The target is bacterial large ribosomal subunit protein bL17: MRHKKLSRRFSRTSSHRQAMMRNLAISLIEHEIIKTTVEKGKELRRFLEPLITKSKNDTLHSRRTVLSKLNSNSAVSKLFGDIGPRFSETNGGYLRVIKAGFREGDKADICYIELTNRPDPEQLDSSDSEVVAEESN

The starting design is a helical minibinder of 89 residues: HHHTEEEQREIRRLKREIRRLMREALRRIEAQRGRDPELARRWLRILQSLIRAFKRVLEEGNDIEGLKQLVGMLRSFLAYQREQEAAQQ

Predicted starting complex, target first:
């Protein structure tokens, strides 16, 4: 039988968990998709969606607040300059968790988490297909 | 941004590998449609987002670290696809 540790013991590692969450958020902002566990993905959603909401109102105060959370100038710049405006017509629901099945070996539920308000595709569009097909760039 | 000749060679290698991995992932998606269409749609959504991440790296100057991260994500995706296929026997 596996012994559960008390949640109080994990509070001493909260700075490491915050740093991990910050790094996941920066990666997601940069690539707009990452692979993680379902539990980390849900936590990332709670961490990052409020920041996306703030990024829709581009003021010096908002940028400073988000910068204090992300500690990355490039991530803040992309969030406010590109990502925030994409979601101007939506409140919440900026991140989609795509369950990628269960890996029996490590028992972790795996997901991809992405920035999108797009519907699920039935097939690749022609632009995406061309990128996959190119051999010499 | 400015790249050396060695960096240019590595960029071309990484791009070729990314496209190869994407084509392999797509072949597995198409095969999956006959077994579990819902899973195939989830796989296609993931692949489309990875393709669009690749397009952004291309548009933003071929950042080598970005390309390396995409290779890693694609390799992880393929490993996951293979695990699911094996579980379906």
């Amino acid at each position: 039988m596996r012994h559960k540790k008390l949640s109080r013991r994990f509070s001493r590692t909260s700075s490491h968990r915050q740093a991990m969450m910050r790094n996941l958020a920066i990666s997601l902002i940069e690539h707009e998709i990452i692979k993680t566990t379902v539990e980390k993905g849900k936590e990332l959603r709670r961490f990052l969606e409020p920041l996306i909401t703030k990024s829709k109102n581009d003021t010096l105060h908002s940028r400073r607040t988000v910068l204090s959370k992300l500690n990355s100038n490039s991530a803040v710049s992309k969030l406010f300059g590109d990502i925030g405006p994409r979601f101007s017509e939506t409140n919440g629901g900026y991140l989609r968790v795509i369950k990628a099945g269960f890996r029996e070996g490590d028992k972790a539920d795996i997901c991809y988490i992405e920035l999108t308000n797009r519907p699920d595709p039935e097939q690749l569009d022609s632009s995406d297909s061309e990128v996959v097909a190119e051999e010499s760039n | 941004h400015h790249h050396t000749e060695e960096e240019q060679r590595e960029i071309r290698r990484l791009k070729r590998e990314i496209r190869r991995l994407m084509r392999e992932a797509l072949r597995r998606i198409e095969a999956q449609r006959g077994r579990d269409p819902e899973l195939a749609r989830r796989w296609l959504r993931i692949l489309q987002s990875l393709i669009r991440a690749f397009k952004r790296v291309l548009e933003e100057g071929n950042d080598i670290e970005g390309l390396k991260q995409l290779v890693g994500m694609l390799r992880s995706f393929l490993a996951y696809q293979r695990e699911q296929e094996a579980a379906q026997q």

The site has two parts. Binder helices 1 and 2 hold the target's acidic tail, around target L124, D128, V131 and V132. Helices 2 and 3 meet strands bearing target I33, I98 and Y112.

All structures and binding changes here are computed predictions, not measurements. Each trial alters the best design so far, the incumbent. Residues belong to the binder unless marked as the target's.

## Trial 1

The E10→R, R45→W, S49→R variant is predicted to bind more tightly than the start and becomes the incumbent. R45 pairs with target D120 but sits near the like charge of target R96. In a shifted pose, W45 lies against target R86 and N117 through P121, where prolines plausibly suit its flat ring. Position 49 leaves target I33 and E114 for target R86 and S88, while position 10 has no steady partner. No single replacement can be credited.

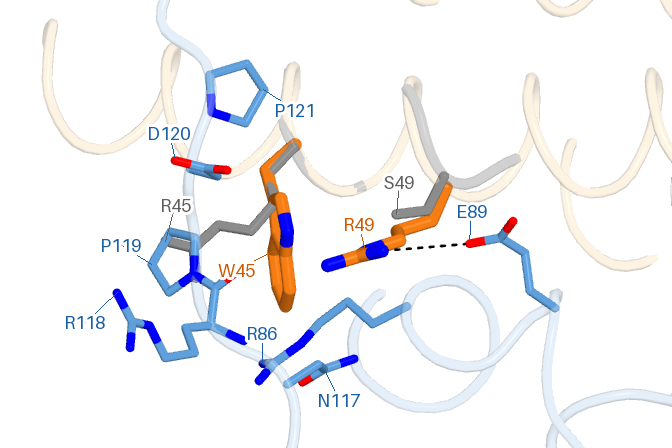
R45→W and S49→R near target R86 and N117 through P121, with old side chains gray, new ones orange and target residues blue. The close-ups each come from a single predicted structure, whose polar contacts are dashed; the text follows the consensus of the predictions, so the two can differ.

## Trial 2

M22→K, Q69→N and G72→H render the binder less potent in prediction. M22 rests on target V132, whereas K22 only grazes target E135. N69 loosens the contact with target K56, and position 72 stays marginal. The pose moves and R19 and R23 lose hydrogen bonds to the tail, perhaps because lysine serves a nonpolar patch poorly.

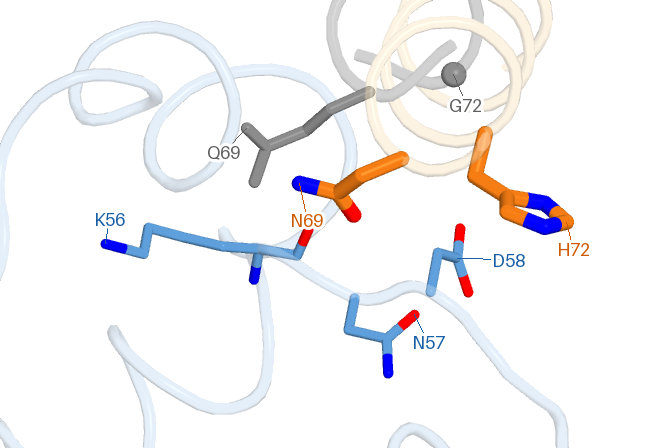
Q69→N and G72→H near target K56, N57 and D58.

## Trial 3

Here G66→S and S76→G are examined. Predicted binding is enhanced, and both join the incumbent. Position 66 has no steady contact before or after. Position 76 trades a hydrogen bond to target D58 for glancing contacts, so the interface offers no clear explanation.

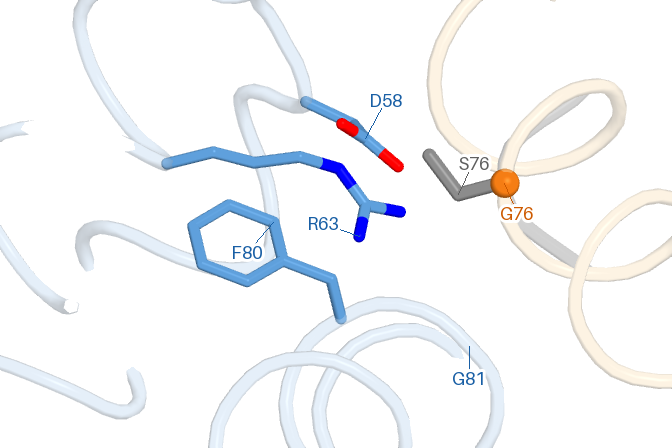
S76→G near target D58, R63 and G81.

## Trial 4

Once L44→M, W45→R and R49→G are in the sequence, expected affinity is far lower. In the incumbent, L44 lies along target E122 through L124, W45 covers the preceding loop, and R49 forms a salt bridge with target E89. The variant cannot be placed reliably, possibly because neighbouring supports change together.

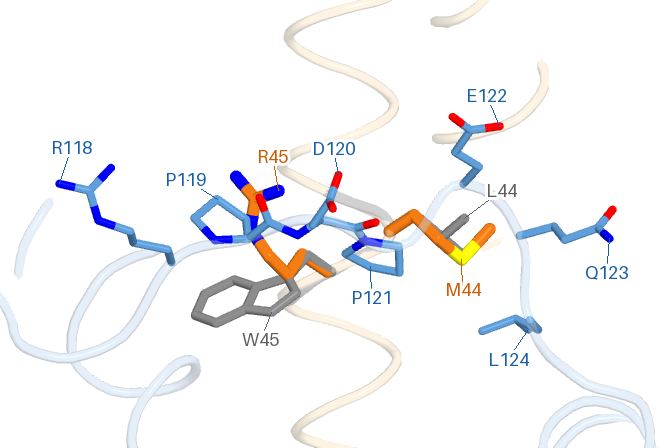
W45→R and L44→M overlaid near target R118 through L124.

## Trial 5

The R23→Q, R41→N, Q69→D variant is modelled to bind far less tightly, with no dependable pose. R23 and Q69 hydrogen-bond to the backbone of target V132 and K56 respectively, while R41 is peripheral. Each replacement makes the binder less positive, which may work against holding an acidic tail.

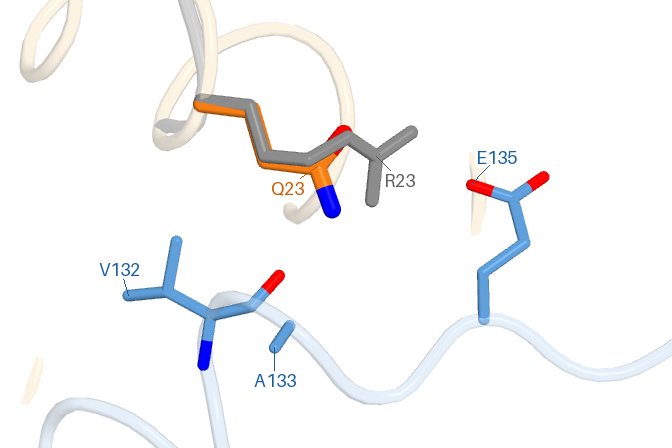
R23→Q overlaid near target V132, A133 and E135.

## Trial 6

Q48→W, R49→F and K55→G are predicted to render the binder far less potent. Its placement is uncertain, but phenylalanine and glycine cannot keep the salt bridges of R49 and K55 to target E89 and D128. Tryptophan also adds bulk where Q48 skims the tail.

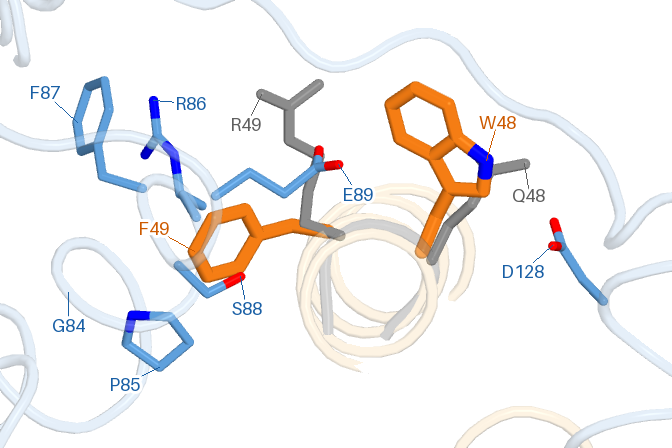
R49→F and Q48→W overlaid near target R86, E89 and D128.

## Trial 7

Here R42→F, W45→Y and R52→K are examined. Computed binding is greatly diminished, and no clear pose emerges. The incumbent pairs R42 with target E32 and D82, and sets R52 against target E89. Losing those salt bridges may matter, as may shrinking the ring beside target P119.

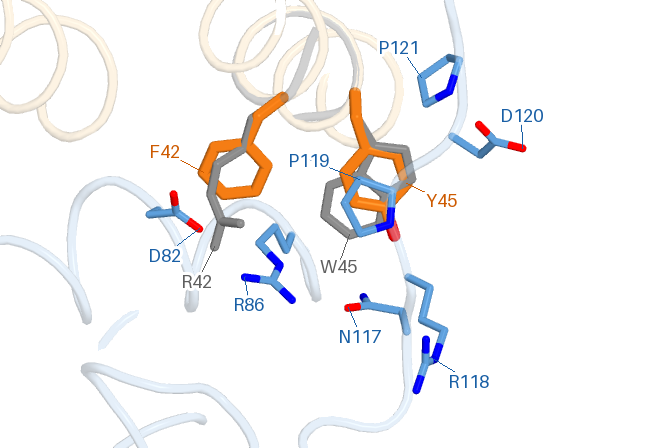
W45→Y and R42→F overlaid near target D82, R86 and P119.

## Trial 8

With R42→F, A53→F and K55→L in place, predicted affinity is far lower and the pose is unresolved. Nonpolar groups replace the charged partners of target E32, D82 and D128. A large ring may also crowd target S88, against which the small A53 sits.

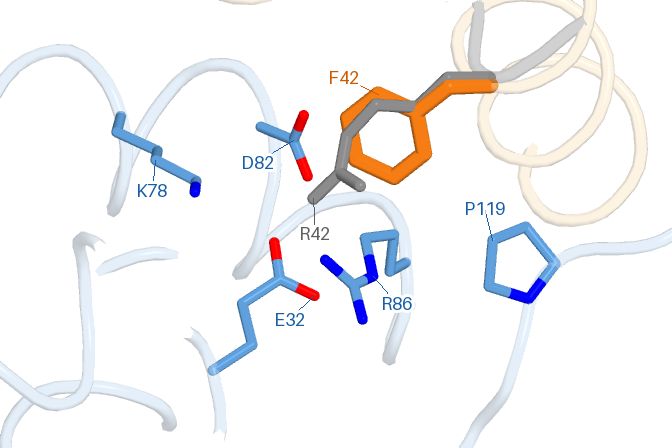
R42→F overlaid near target E32, K78, D82 and R86.

## Trial 9

The A79→E, E83→Q variant is expected to bind less tightly. A79 has no steady partner and E79 merely brushes target R63, while Q83 keeps the hydrogen bond to target S77. These contacts do not account for the decline.

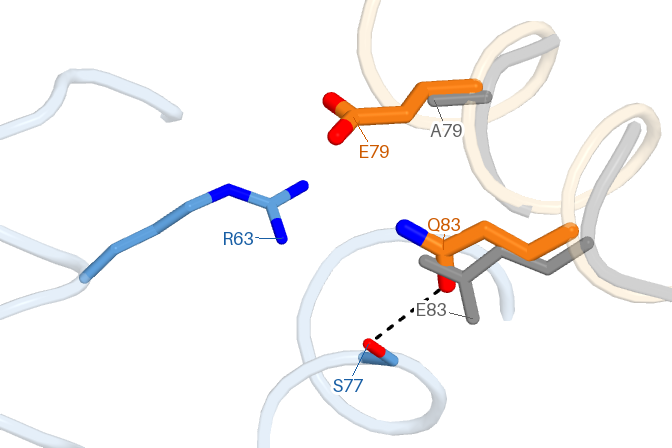
E83→Q and A79→E near target R63 and S77.

## Trial 10

I46→T, Q48→S and R49→S leave the binder far less potent in prediction, without a trustworthy pose. I46 and R49 both lean on target R86, and Q48 lies at the edge of the tail. Smaller polar side chains probably fill this arrangement poorly, although the starting pose accommodates S49.

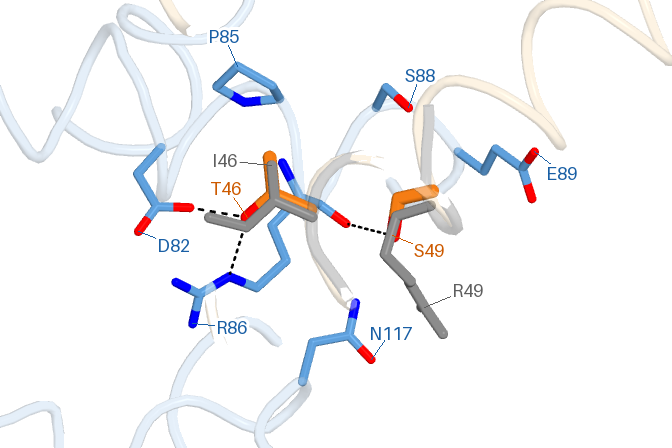
R49→S and I46→T near target D82, R86 and E89.

## Trial 11

Here I46→L, R49→L and A53→V are examined. Modelled binding is sharply diminished, and the variant's position is unclear. The original residues fit against target D82, R86 and S88. L49 cannot pair with the charge of target E89, and altered shapes at 46 and 53 may add to the cost.

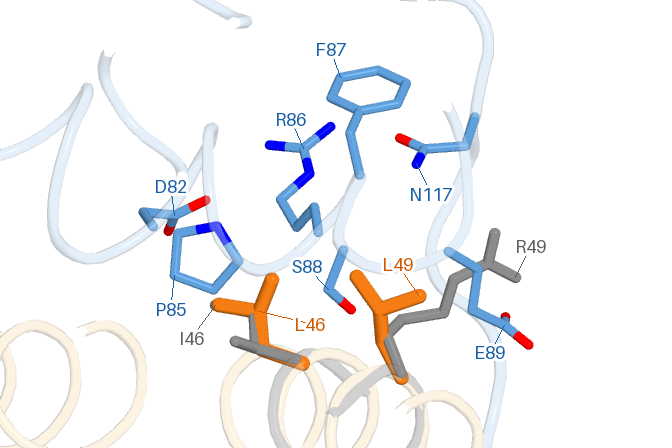
R49→L and I46→L overlaid near target D82, R86 and E89.

## Trial 12

Once L26→Y, F54→V and G76→E are present, computed affinity is far lower, with no credible pose. L26 and F54 make nonpolar contacts with target L124 and V131, which resizing could spoil. Glutamate also puts bulk and charge where G76 approaches target D58 and R63.

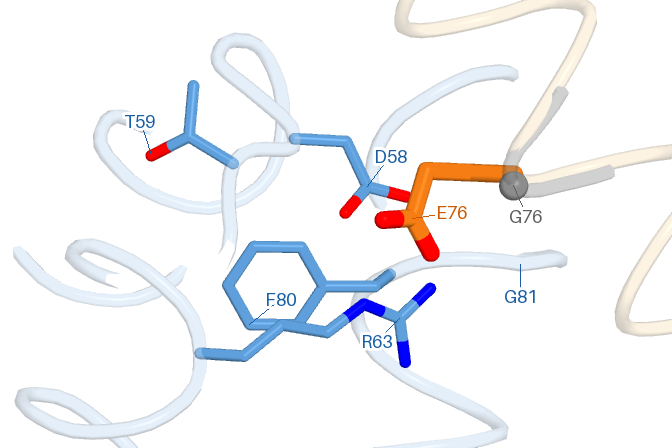
G76→E overlaid near target D58, R63 and G81.

## Trial 13

The L44→M, E83→Q variant is predicted to bind far less tightly and cannot be positioned with confidence. L44 fits against target E122 through L124, and E83 hydrogen-bonds to target S77. Q83 keeps that bond in trial 9, where the loss is milder, so suspicion falls on methionine, though it is not tested alone.

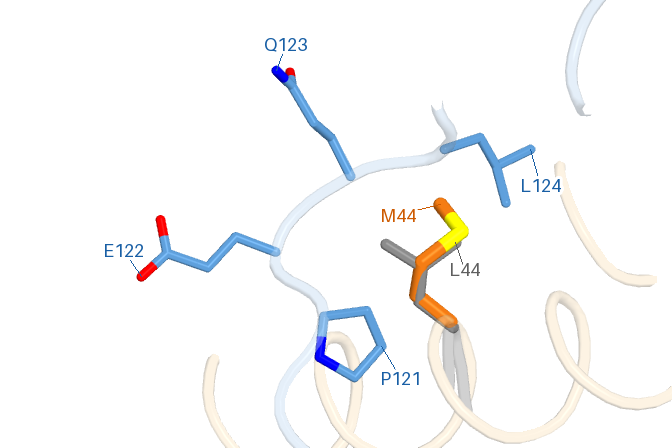
L44→M overlaid near target P121 through L124.

## Trial 14

R41→V, R49→Y and R52→H are expected to render the binder far less potent. R41 only skirts target P121, but R49 and R52 both engage target E89. No reliable pose remains, and the loss of long, positive side chains is a plausible cause.

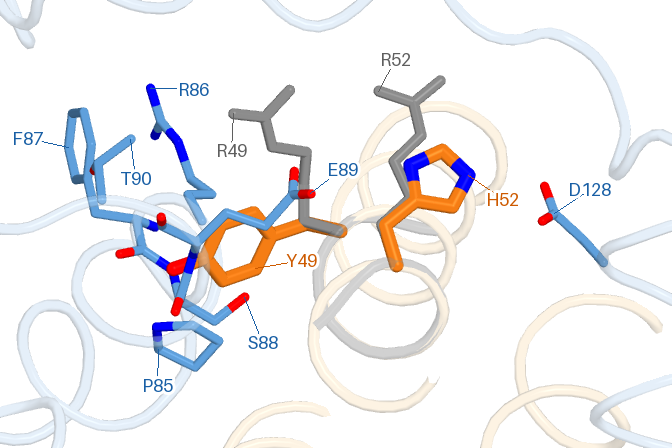
R49→Y and R52→H overlaid near target R86, S88 and E89.

## Trial 15

Here R16→Q, R33→V and Q48→G are examined. Predicted binding is greatly diminished and the pose is uncertain. The old contacts explain little, since R16 has no steady partner and R33 and Q48 touch the tail only lightly. Reduced positive charge, or a helix loosened by glycine, could contribute.

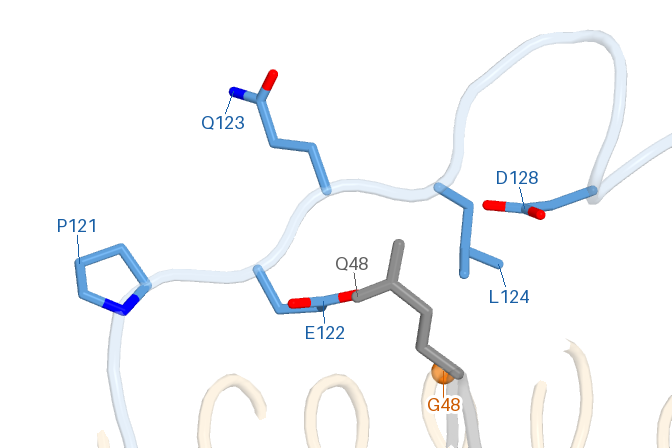
Q48→G near target Q123, L124 and D128.

## Trial 16

Once R42→Q, Q69→L and Y80→W are in the sequence, predicted affinity is far higher, and this variant becomes the incumbent. R42 sits among mixed charges, pairing with target E32 and D82 but close to target K78 and R86. The neutral Q42 instead rests on target I98. Position 69 moves from target K56 to target H31, and the ring at 80 leaves the helix around target K78 for target I98 and A100.

The binder thus returns to the strands that the starting design contacts. W45 now meets target R96, where the original arginine faces a like charge. Better coverage of nonpolar surface may explain the gain, but the replacements share the credit.

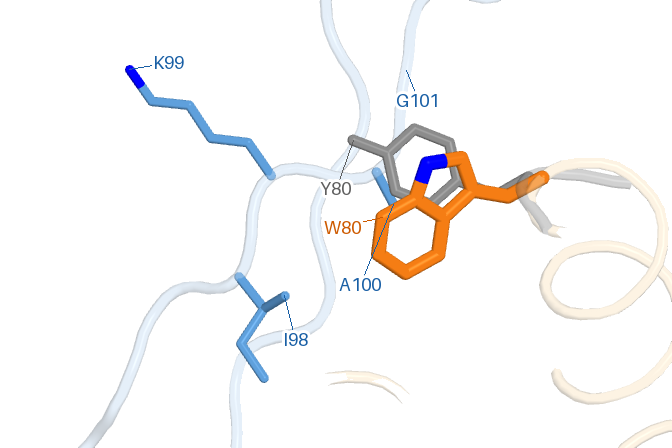
Y80→W near target I98, K99, A100 and G101.

## Trial 17

The L44→M, L58→R, E83→Q variant is computed to bind far less tightly. L44 spans target P121 through L124, whereas M44 retains only target L124. Positions 58 and 83, previously without steady partners, gain a salt bridge to target E134 and a backbone hydrogen bond to target F102 respectively. However, Q48 loses its bond to target N117, and R49 switches its salt bridge from target E32 to target E114. Every variant carrying M44 fares badly, suggesting that leucine's branched shape matters.

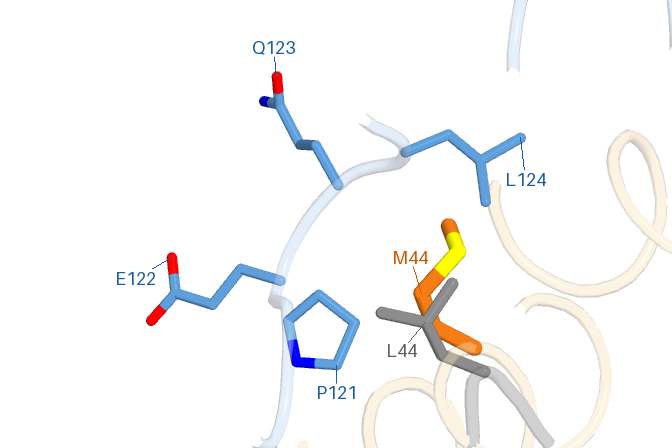
L44→M near target P121 through L124.

## The resulting design

The best design comes from trial 16 and is predicted to bind far more tightly than the start. It carries E10→R, R42→Q, R45→W, S49→R, G66→S, Q69→L, S76→G and Y80→W.

Its sequence is: HHHTEEEQRRIRRLKREIRRLMREALRRIEAQRGRDPELARQWLWILQRLIRAFKRVLEEGNDIESLKLLVGMLRGFLAWQREQEAAQQ

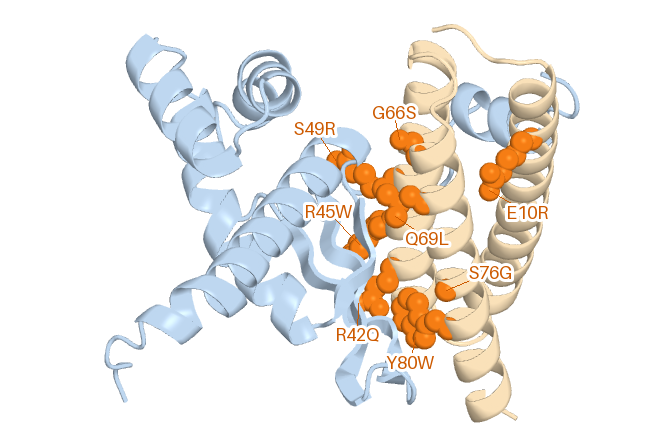
The final complex, with the target pale blue, the binder pale orange and side chains that differ from the start as orange spheres.

Along the target's tail, the predictions favor nonpolar packing bordered by positive charge. M22, L26, L44, I51 and F54 together cover target L124, V131 and V132. R19, R52 and K55 pair with the tail's acids, while R23 and R33 hydrogen-bond to its backbone.

On and beside the strands, they favor large rings at 45 and 80, aliphatic side chains at 46, 50 and 69, neutral glutamine at 42 and small residues at 53 and 76. Arginine at 49 reaches target E32 and the backbone of target L115 and T116.

The predictions argue against methionine at 44, phenylalanine at 42, giving up R49, and stripping positive charge from around the tail. These preferences are inferred from grouped replacements, most of them tried in a pose that differs from the final one.